Student: This site mixes greasy side chains with charged and polar ones, across helices and strands. How does a binder cover the greasy parts without stranding polar groups away from water? The target is a fluoroacetyl-CoA-specific thioesterase-like domain-containing protein from Eubacteriaceae, and the binder is a nanobody.

Target: MEKLIGKTGEAKIIVEKEHTAKCVKSGDLEVFATPMMIALMEEAACNLIQKGLKAGETTVGVQIDVKHIAPTPIGNEARAKATLLEADGKKLTFEVEASDGKGVIGKGRHKRMVVDQERFLKNAIK

Starting nanobody: QVQLQESGGGLVQAGGSLRLSCAASGTIFSLLSMGWYRQAPGKERELVASISRIGSRDYADSVKGRFTISRDNAKNTVYLQMNSLKPEDTAVYYCAVRFGGGRMLRSRVNYWGQGTQVTVSS

The two are predicted to dock like this:
């Protein structure tokens, strides 16, 4: 993980009906939903750090603090970047940014925790 | 156990089309990233196309513009639409699934299909 500090992961999608606020019920309009922008940011973070995970490890999101500052219509590409700022034991802190063809559409901070997949699920179910 | 059922392979003339399907069972389909790999005789298995849980798509350069990956969470199925097929596309095609976030990586594939033959004649 420490070797990934300062490195950036990316993810992109074409905004479709399924990604809209209307479709995911986070709003009334057919524009890129804030929850889906956040999911794209999380995918960008995962794309970066999956190379540093041991067998049986995954990460879970534990904090998101972002602003969504511009709308993106259906048909446009949305991109997210996640830069690893800090790895403190199992806690990972990212700077996240999303953009479309017009510019930045959102930014902020995101934290994830490295967990053992099986143990985490077992504790969640009990 | 996750089970993968592939279909849609066969023999087709160059320039033709095929649609591969892979139905997944034994898990929550919406949690999967899915993809298609292919292996031609004497070559290594290579990624053809993948689709993440949120719909992020990746394609091999050799198939961009000709192949389209899609998923239908209601039917627990991933599709590969293959258009403008060439003899070089001849291979066994394997459905691949992984759990977790992130881009499809061969080393993180959790389950493979049995494979379906695609043969493109000139």

Tutor: It needs both a matching shape and partners for the polar groups it buries. Every structure and change in binding we discuss is computed, not measured. Numbering runs sequentially along each chain, with no antibody scheme. Each step makes substitutions in the parent, the best design so far.

Student: Would R to K at position 98, in CDR3, hurt the binder's grip?

Tutor: No, it is predicted to improve it, so this becomes the parent. R98 hydrogen-bonds to the target's Q50, whereas K98 only grazes it. Lysine keeps the charge with a smaller tip, but the contacts don't explain the gain.

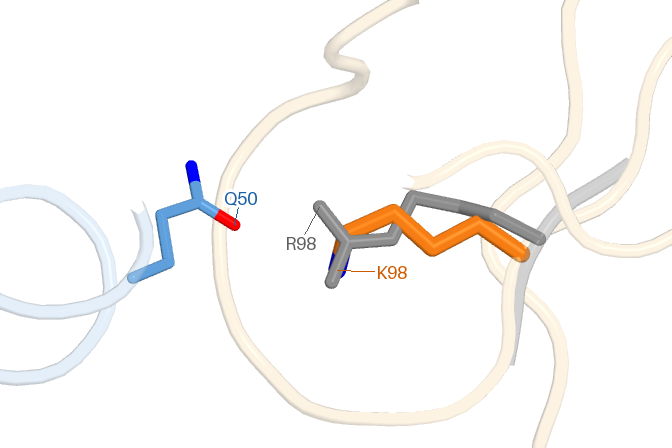
R to K at position 98 beside the target's Q50, with the old side chain gray, the new one orange and target residues blue. Throughout, dashed lines are the polar contacts of just the one model drawn; the description keeps to bonds found in a majority of the models.

Student: The next step has I to L at position 54 and R to Y at 57 in CDR2, plus R to N at 103 and R to L at 106 in CDR3. Does it outperform the parent?

Tutor: Yes, it outperforms in the prediction, and all four carry forward. Y57 trades a salt bridge with the target's E16 for packing along K12, I13 and I14, a backbone-to-backbone hydrogen bond with K12, and a hydrogen bond to E77. L54 leaves the target's I13 but keeps the backbone bond to H19 and packing against M36, A39, L40 and E43. N103 keeps backbone bonds to the target's N47 and Q50, while position 106 makes no lasting contact either way. The new strand pairing plausibly helps, but no substitution is isolated.

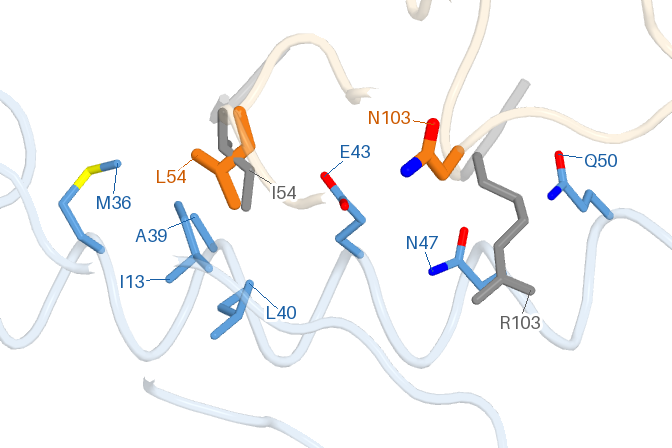
I to L at position 54 and R to N at 103, with the target's I13, M36, A39, L40, E43, N47 and Q50.

Student: Tell me if L to P at position 54, with R to E at 108 in CDR3, compromises binding.

Tutor: Yes, predicted binding is badly compromised, and no reliable arrangement emerges. Proline lacks a backbone NH and restricts the loop where L54 bonds to the target's H19. Glutamate cannot donate a hydrogen bond as arginine's side chain can, and R108 bonds to the target's L53 backbone. Either could be responsible.

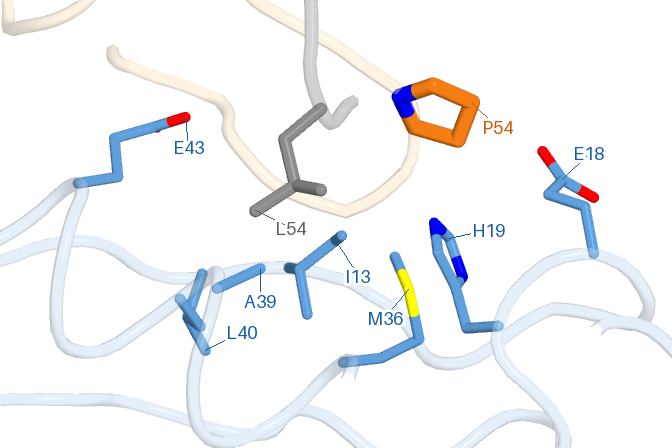
L to P at position 54, laid onto the parent's pose, with the target's H19, M36, A39, L40 and E43.

Student: Would G to S at position 55, S to T at 56, K to P at 98 and L to F at 105 tighten or loosen the grip?

Tutor: Loosen it greatly, by prediction, leaving the binder's placement uncertain. In the parent's CDR2, G55 skims the target's I13 and S56 bonds to E43. In CDR3, K98 now bonds to the target's Q50, and L105 rests against Q50 and K51. Added bulk or proline's rigidity could disturb either loop.

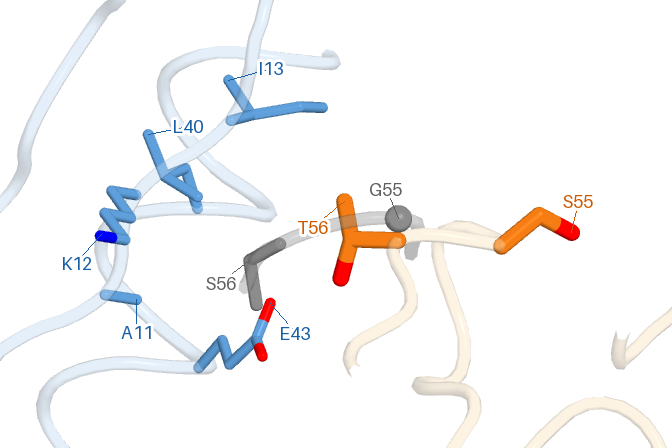
G to S at position 55 and S to T at 56, near the target's K12, I13 and E43.

Student: Is binding better after S to L at position 56, Y to A at 57, L to E at 105 and R to Y at 108, or not?

Tutor: Not. It's predicted to be far worse, with no trustworthy complex. Leucine lacks the hydroxyl for the target's E43, alanine lacks the ring that covers its strand, glutamate replaces greasy packing with charge, and tyrosine may miss its L53 backbone. We can't apportion the blame.

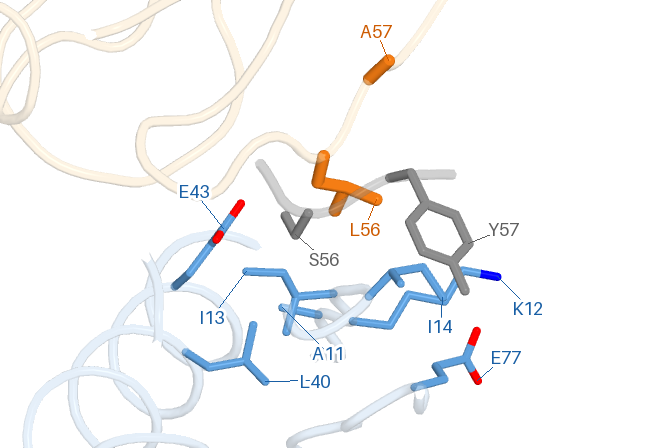
S to L at position 56 and Y to A at 57, with the target's K12, I13, I14, E43 and E77.

Student: Does the variant with G to A at position 102, in CDR3, lose affinity?

Tutor: Yes, much predicted affinity is lost, and the binder finds no convincing placement. G102 lightly brushes the target's helix at E43, C46, N47 and Q50. Perhaps there is no room for even a methyl group, or the loop needs a backbone shape that glycine adopts most easily.

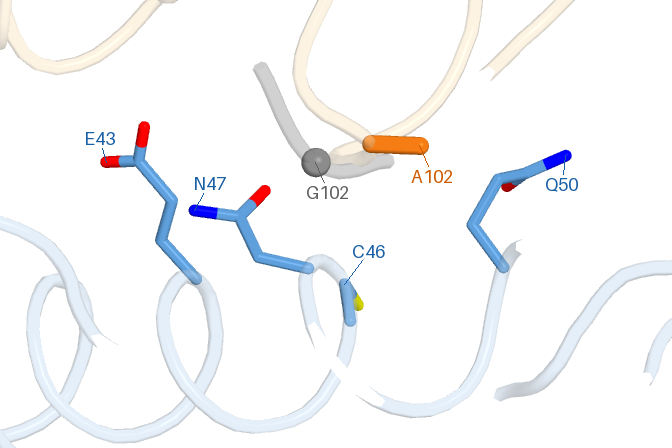
G to A at position 102, facing the target's E43, C46, N47 and Q50.

Student: Would Y to K at position 57 hurt the grip?

Tutor: Yes, it is expected to weaken binding. K57 keeps none of tyrosine's packing or hydrogen bonds, and the binder's S56 switches from the target's E43 to its K12 backbone. A flexible, charged chain seems a poor replacement for a broad ring on this strand.

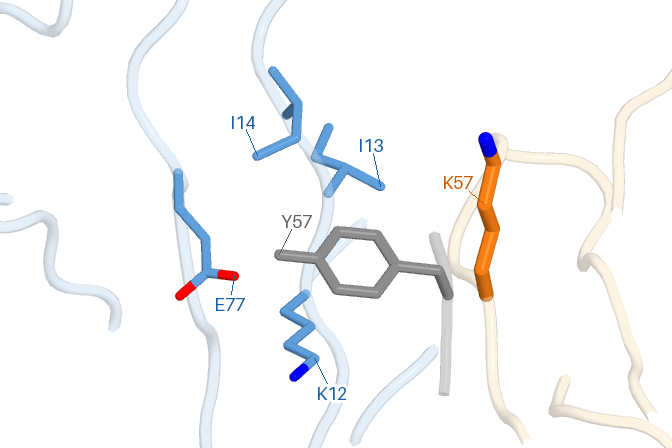
Y to K at position 57, beside the target's K12, I13, I14 and E77.

Student: Does S to R at position 52, in CDR2, outperform the parent?

Tutor: No, it underperforms heavily in the prediction. S52 hydrogen-bonds to the target's E43, but arginine hardly reaches that residue despite the opposite charge. The binder's Y57 also loses its backbone pairing and its packing on K12 and I13, suggesting that the long side chain displaces the loop.

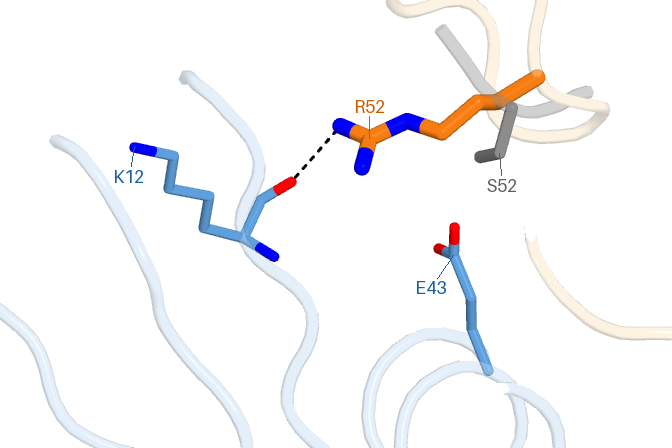
S to R at position 52, with the target's K12 and E43.

Student: Tell me if L to F at position 54 compromises binding.

Tutor: Yes, modelled binding is severely compromised. F54 still meets the target's M36, A39 and L40, and adds I13, but loses the E43 packing and the backbone bond to H19. The ring probably seats the loop differently, so being greasy isn't enough.

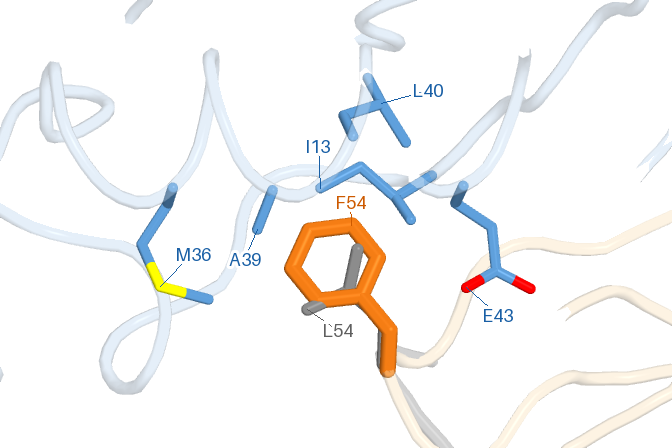
L to F at position 54, among the target's I13, M36, A39, L40 and E43.

Student: Would R to M at position 108 tighten or loosen the grip?

Tutor: Loosen it sharply, the prediction says. Methionine lies against the target's Q50, but the bond to its L53 backbone disappears, as does the one from the binder's K98 to Q50. Greasy contact apparently can't replace arginine's long-reaching hydrogen-bond donors.

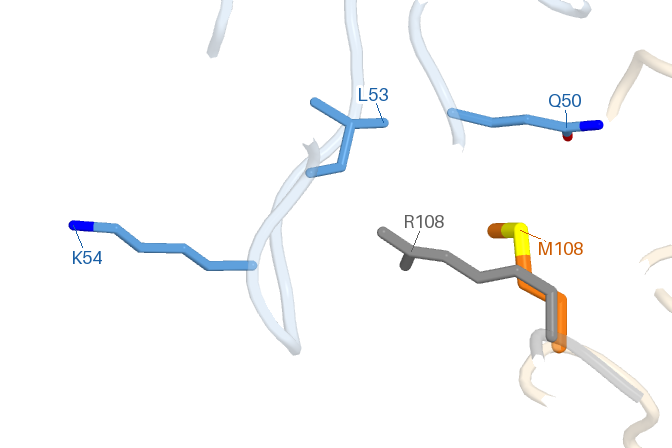
R to M at position 108, near the target's Q50, L53 and K54.

Student: Is binding better after L to T at position 54, or not?

Tutor: Not. It's computed to be much worse, without a dependable bound structure. Threonine is shorter and more polar than leucine, so it likely underfills the patch around the target's M36, A39 and L40.

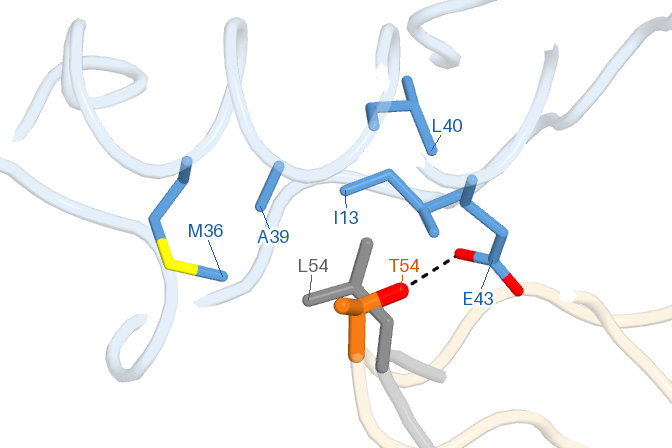
L to T at position 54, with the target's I13, M36, A39, L40 and E43.

Student: Does the variant with Y to F at position 57 and G to I at 101, in CDR3, lose affinity?

Tutor: No, it gains predicted affinity and becomes the parent. F57 gives up the hydrogen bond to the target's E77 but preserves the strand packing and backbone pairing. Where G101 only skims the target's C46 and Q50, I101 packs against C46 and L53. That added greasy contact may explain the gain, though the substitutions arrive together.

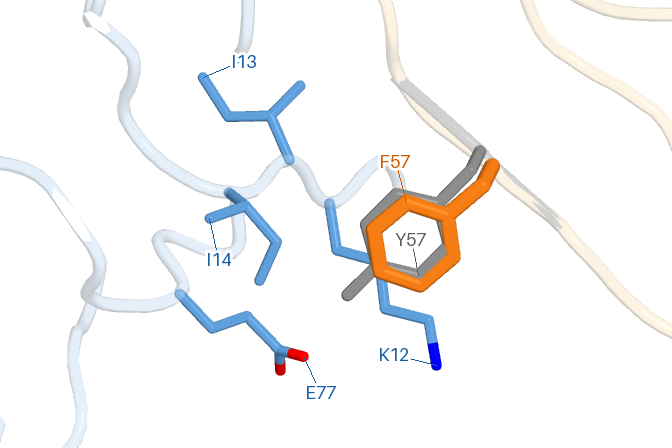
Y to F at position 57, alongside the target's K12, I13, I14 and E77.

Student: Would S to Y at position 56, with L to K at 105, hurt the grip?

Tutor: Yes, it would greatly weaken predicted binding, and no credible complex forms. S56 lies against the target's K12 while bonding to E43, where a ring may not fit. K105 would bring positive charge beside the target's K51, another possible cause.

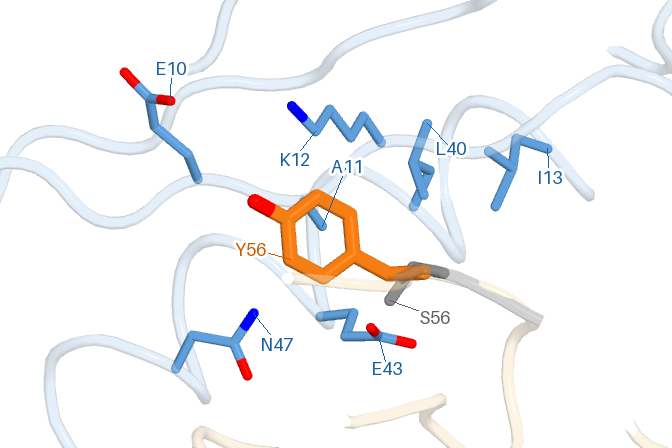
S to Y at position 56, laid onto the parent's pose, with the target's K12, I13, L40 and E43.

Student: Does L to Y at position 54, with S to W at 56, I to M at 101 and M to T at 104, outperform the parent?

Tutor: No, it is predicted to underperform by far, with its placement unresolved. Two large rings may crowd CDR2 near the target's L40 and E43. The CDR3 substitutions alter the side chain packed against the target's C46 and L53 and one that grazes Q50, so the cause stays open.

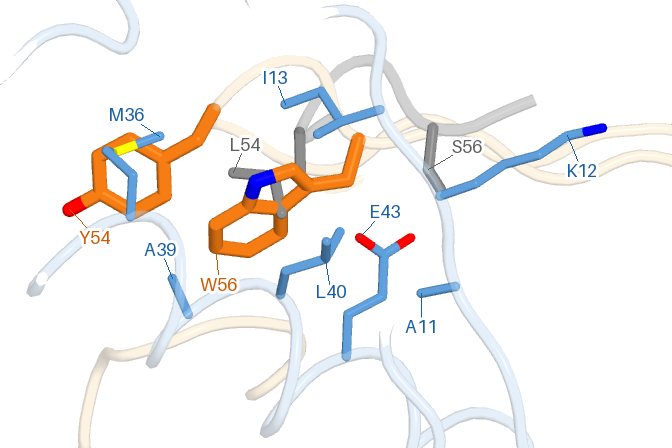
L to Y at position 54 and S to W at 56, with the target's K12, M36, L40 and E43.

Student: Tell me if I to G at position 101, with N to R at 103, compromises binding.

Tutor: Yes, predicted binding is heavily compromised. Both restore starting residues. R103 keeps the backbone bonds and adds packing on the target's N47, but G101 abandons C46 and L53. The binder's L105 and R108 lose some packing too. This fits a useful role for I101 without isolating it.

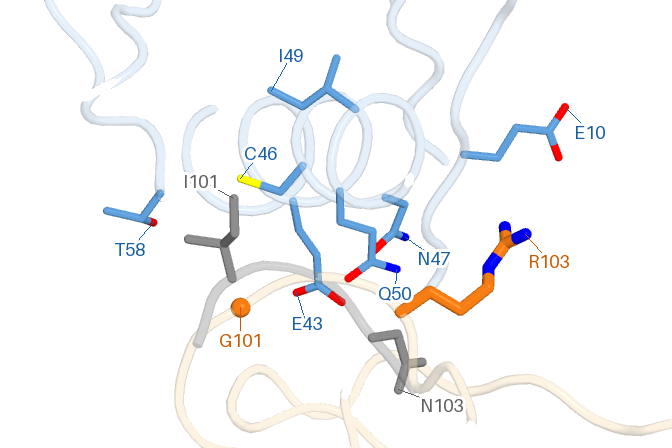
I to G at position 101 and N to R at 103, with the target's C46, N47 and Q50.

Student: Would L to Y at position 54, G to D at 55, F to Y at 57 and I to A at 101 tighten or loosen the grip?

Tutor: Loosen it a great deal, as modelled. Y54 retains only the target's A39, D55 approaches the like charge of E18, and A101 keeps C46 but loses L53. Y57 holds the backbone pairing, though not the packing on K12. Lost packing and repulsion may both contribute.

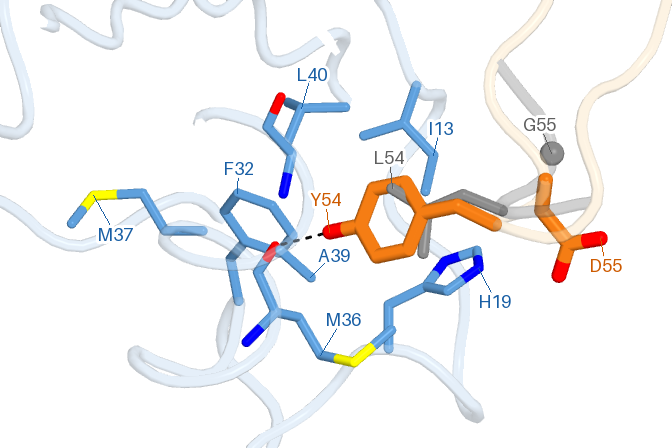
L to Y at position 54 and G to D at 55, with the target's H19, M36, A39 and L40.

Student: Is binding better after N to T at position 103, or not?

Tutor: Not. It's predicted to be worse. T103 keeps the backbone bonds to the target's N47 and Q50 and even adds packing on N47, so the contacts don't explain the loss. Branching close to the backbone might strain the loop.

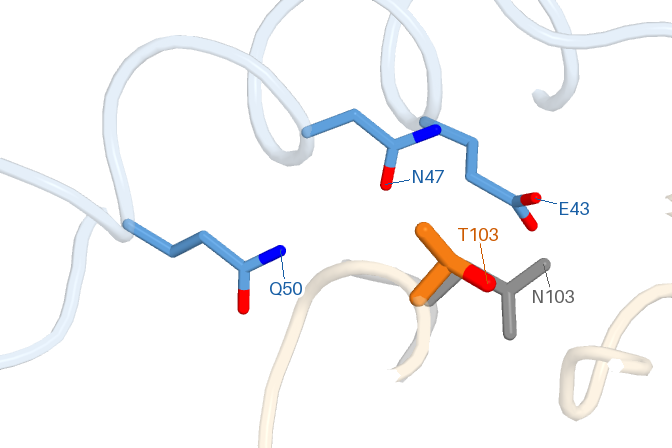
N to T at position 103, beside the target's E43, N47 and Q50.

Student: Does the variant with S to P at position 56 and G to L at 102 lose affinity?

Tutor: Yes, the predicted loss is large, and the binder has no reliable position. Proline removes the hydroxyl that serves the target's E43, while leucine adds bulk beside its helix, where even alanine fares poorly. Either might suffice.

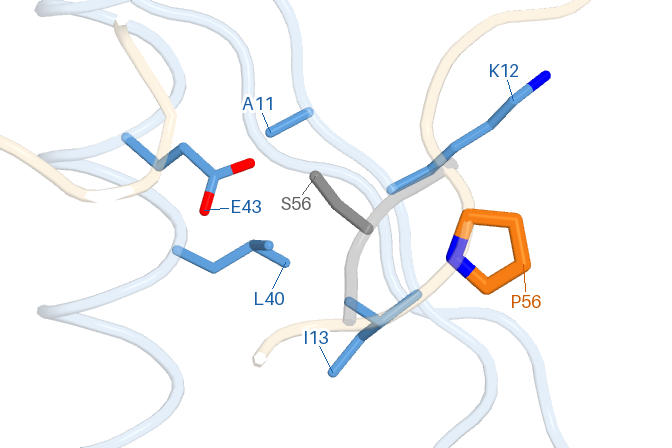
S to P at position 56, laid onto the parent's pose, with the target's K12, I13, L40 and E43.

Student: Which design is best overall?

Tutor: The one carrying L54, F57, K98, I101, N103 and L106. Its predicted binding is far better than the start's, and its modelled interface is confident, although framework K64 sits near the like charge of the target's K12.

Final nanobody: QVQLQESGGGLVQAGGSLRLSCAASGTIFSLLSMGWYRQAPGKERELVASISRLGSFDYADSVKGRFTISRDNAKNTVYLQMNSLKPEDTAVYYCAVKFGIGNMLLSRVNYWGQGTQVTVSS

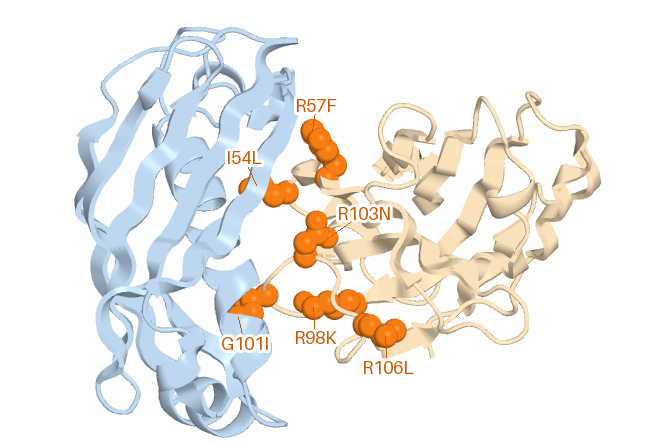
The final complex, with the target pale blue, the binder pale orange and side chains that differ from the start as orange spheres.

Student: So what does this target want from a binder?

Tutor: In CDR2, the predictions favor leucine at 54 against the target's M36, A39 and L40, with its backbone bonded to H19. They favor an aromatic ring at 57 along the target's K12 to I14 strand, and small serines at 52 and 56 for E43, though 56 is only ever changed alongside other positions.

In CDR3, they favor lysine at 98, glycine at 102, asparagine at 103 with its backbone bonded to the target's N47 and Q50, and arginine at 108 reaching the target's backbone. Less certainly, they favor isoleucine at 101 against C46 and L53, and leucine at 105 against Q50 and K51.

They argue against enlarging binder positions 52 and 102, putting a ring or a short polar residue at 54, placing lysine at 57, or trading the hydrogen-bond donors at 108 for a greasy chain.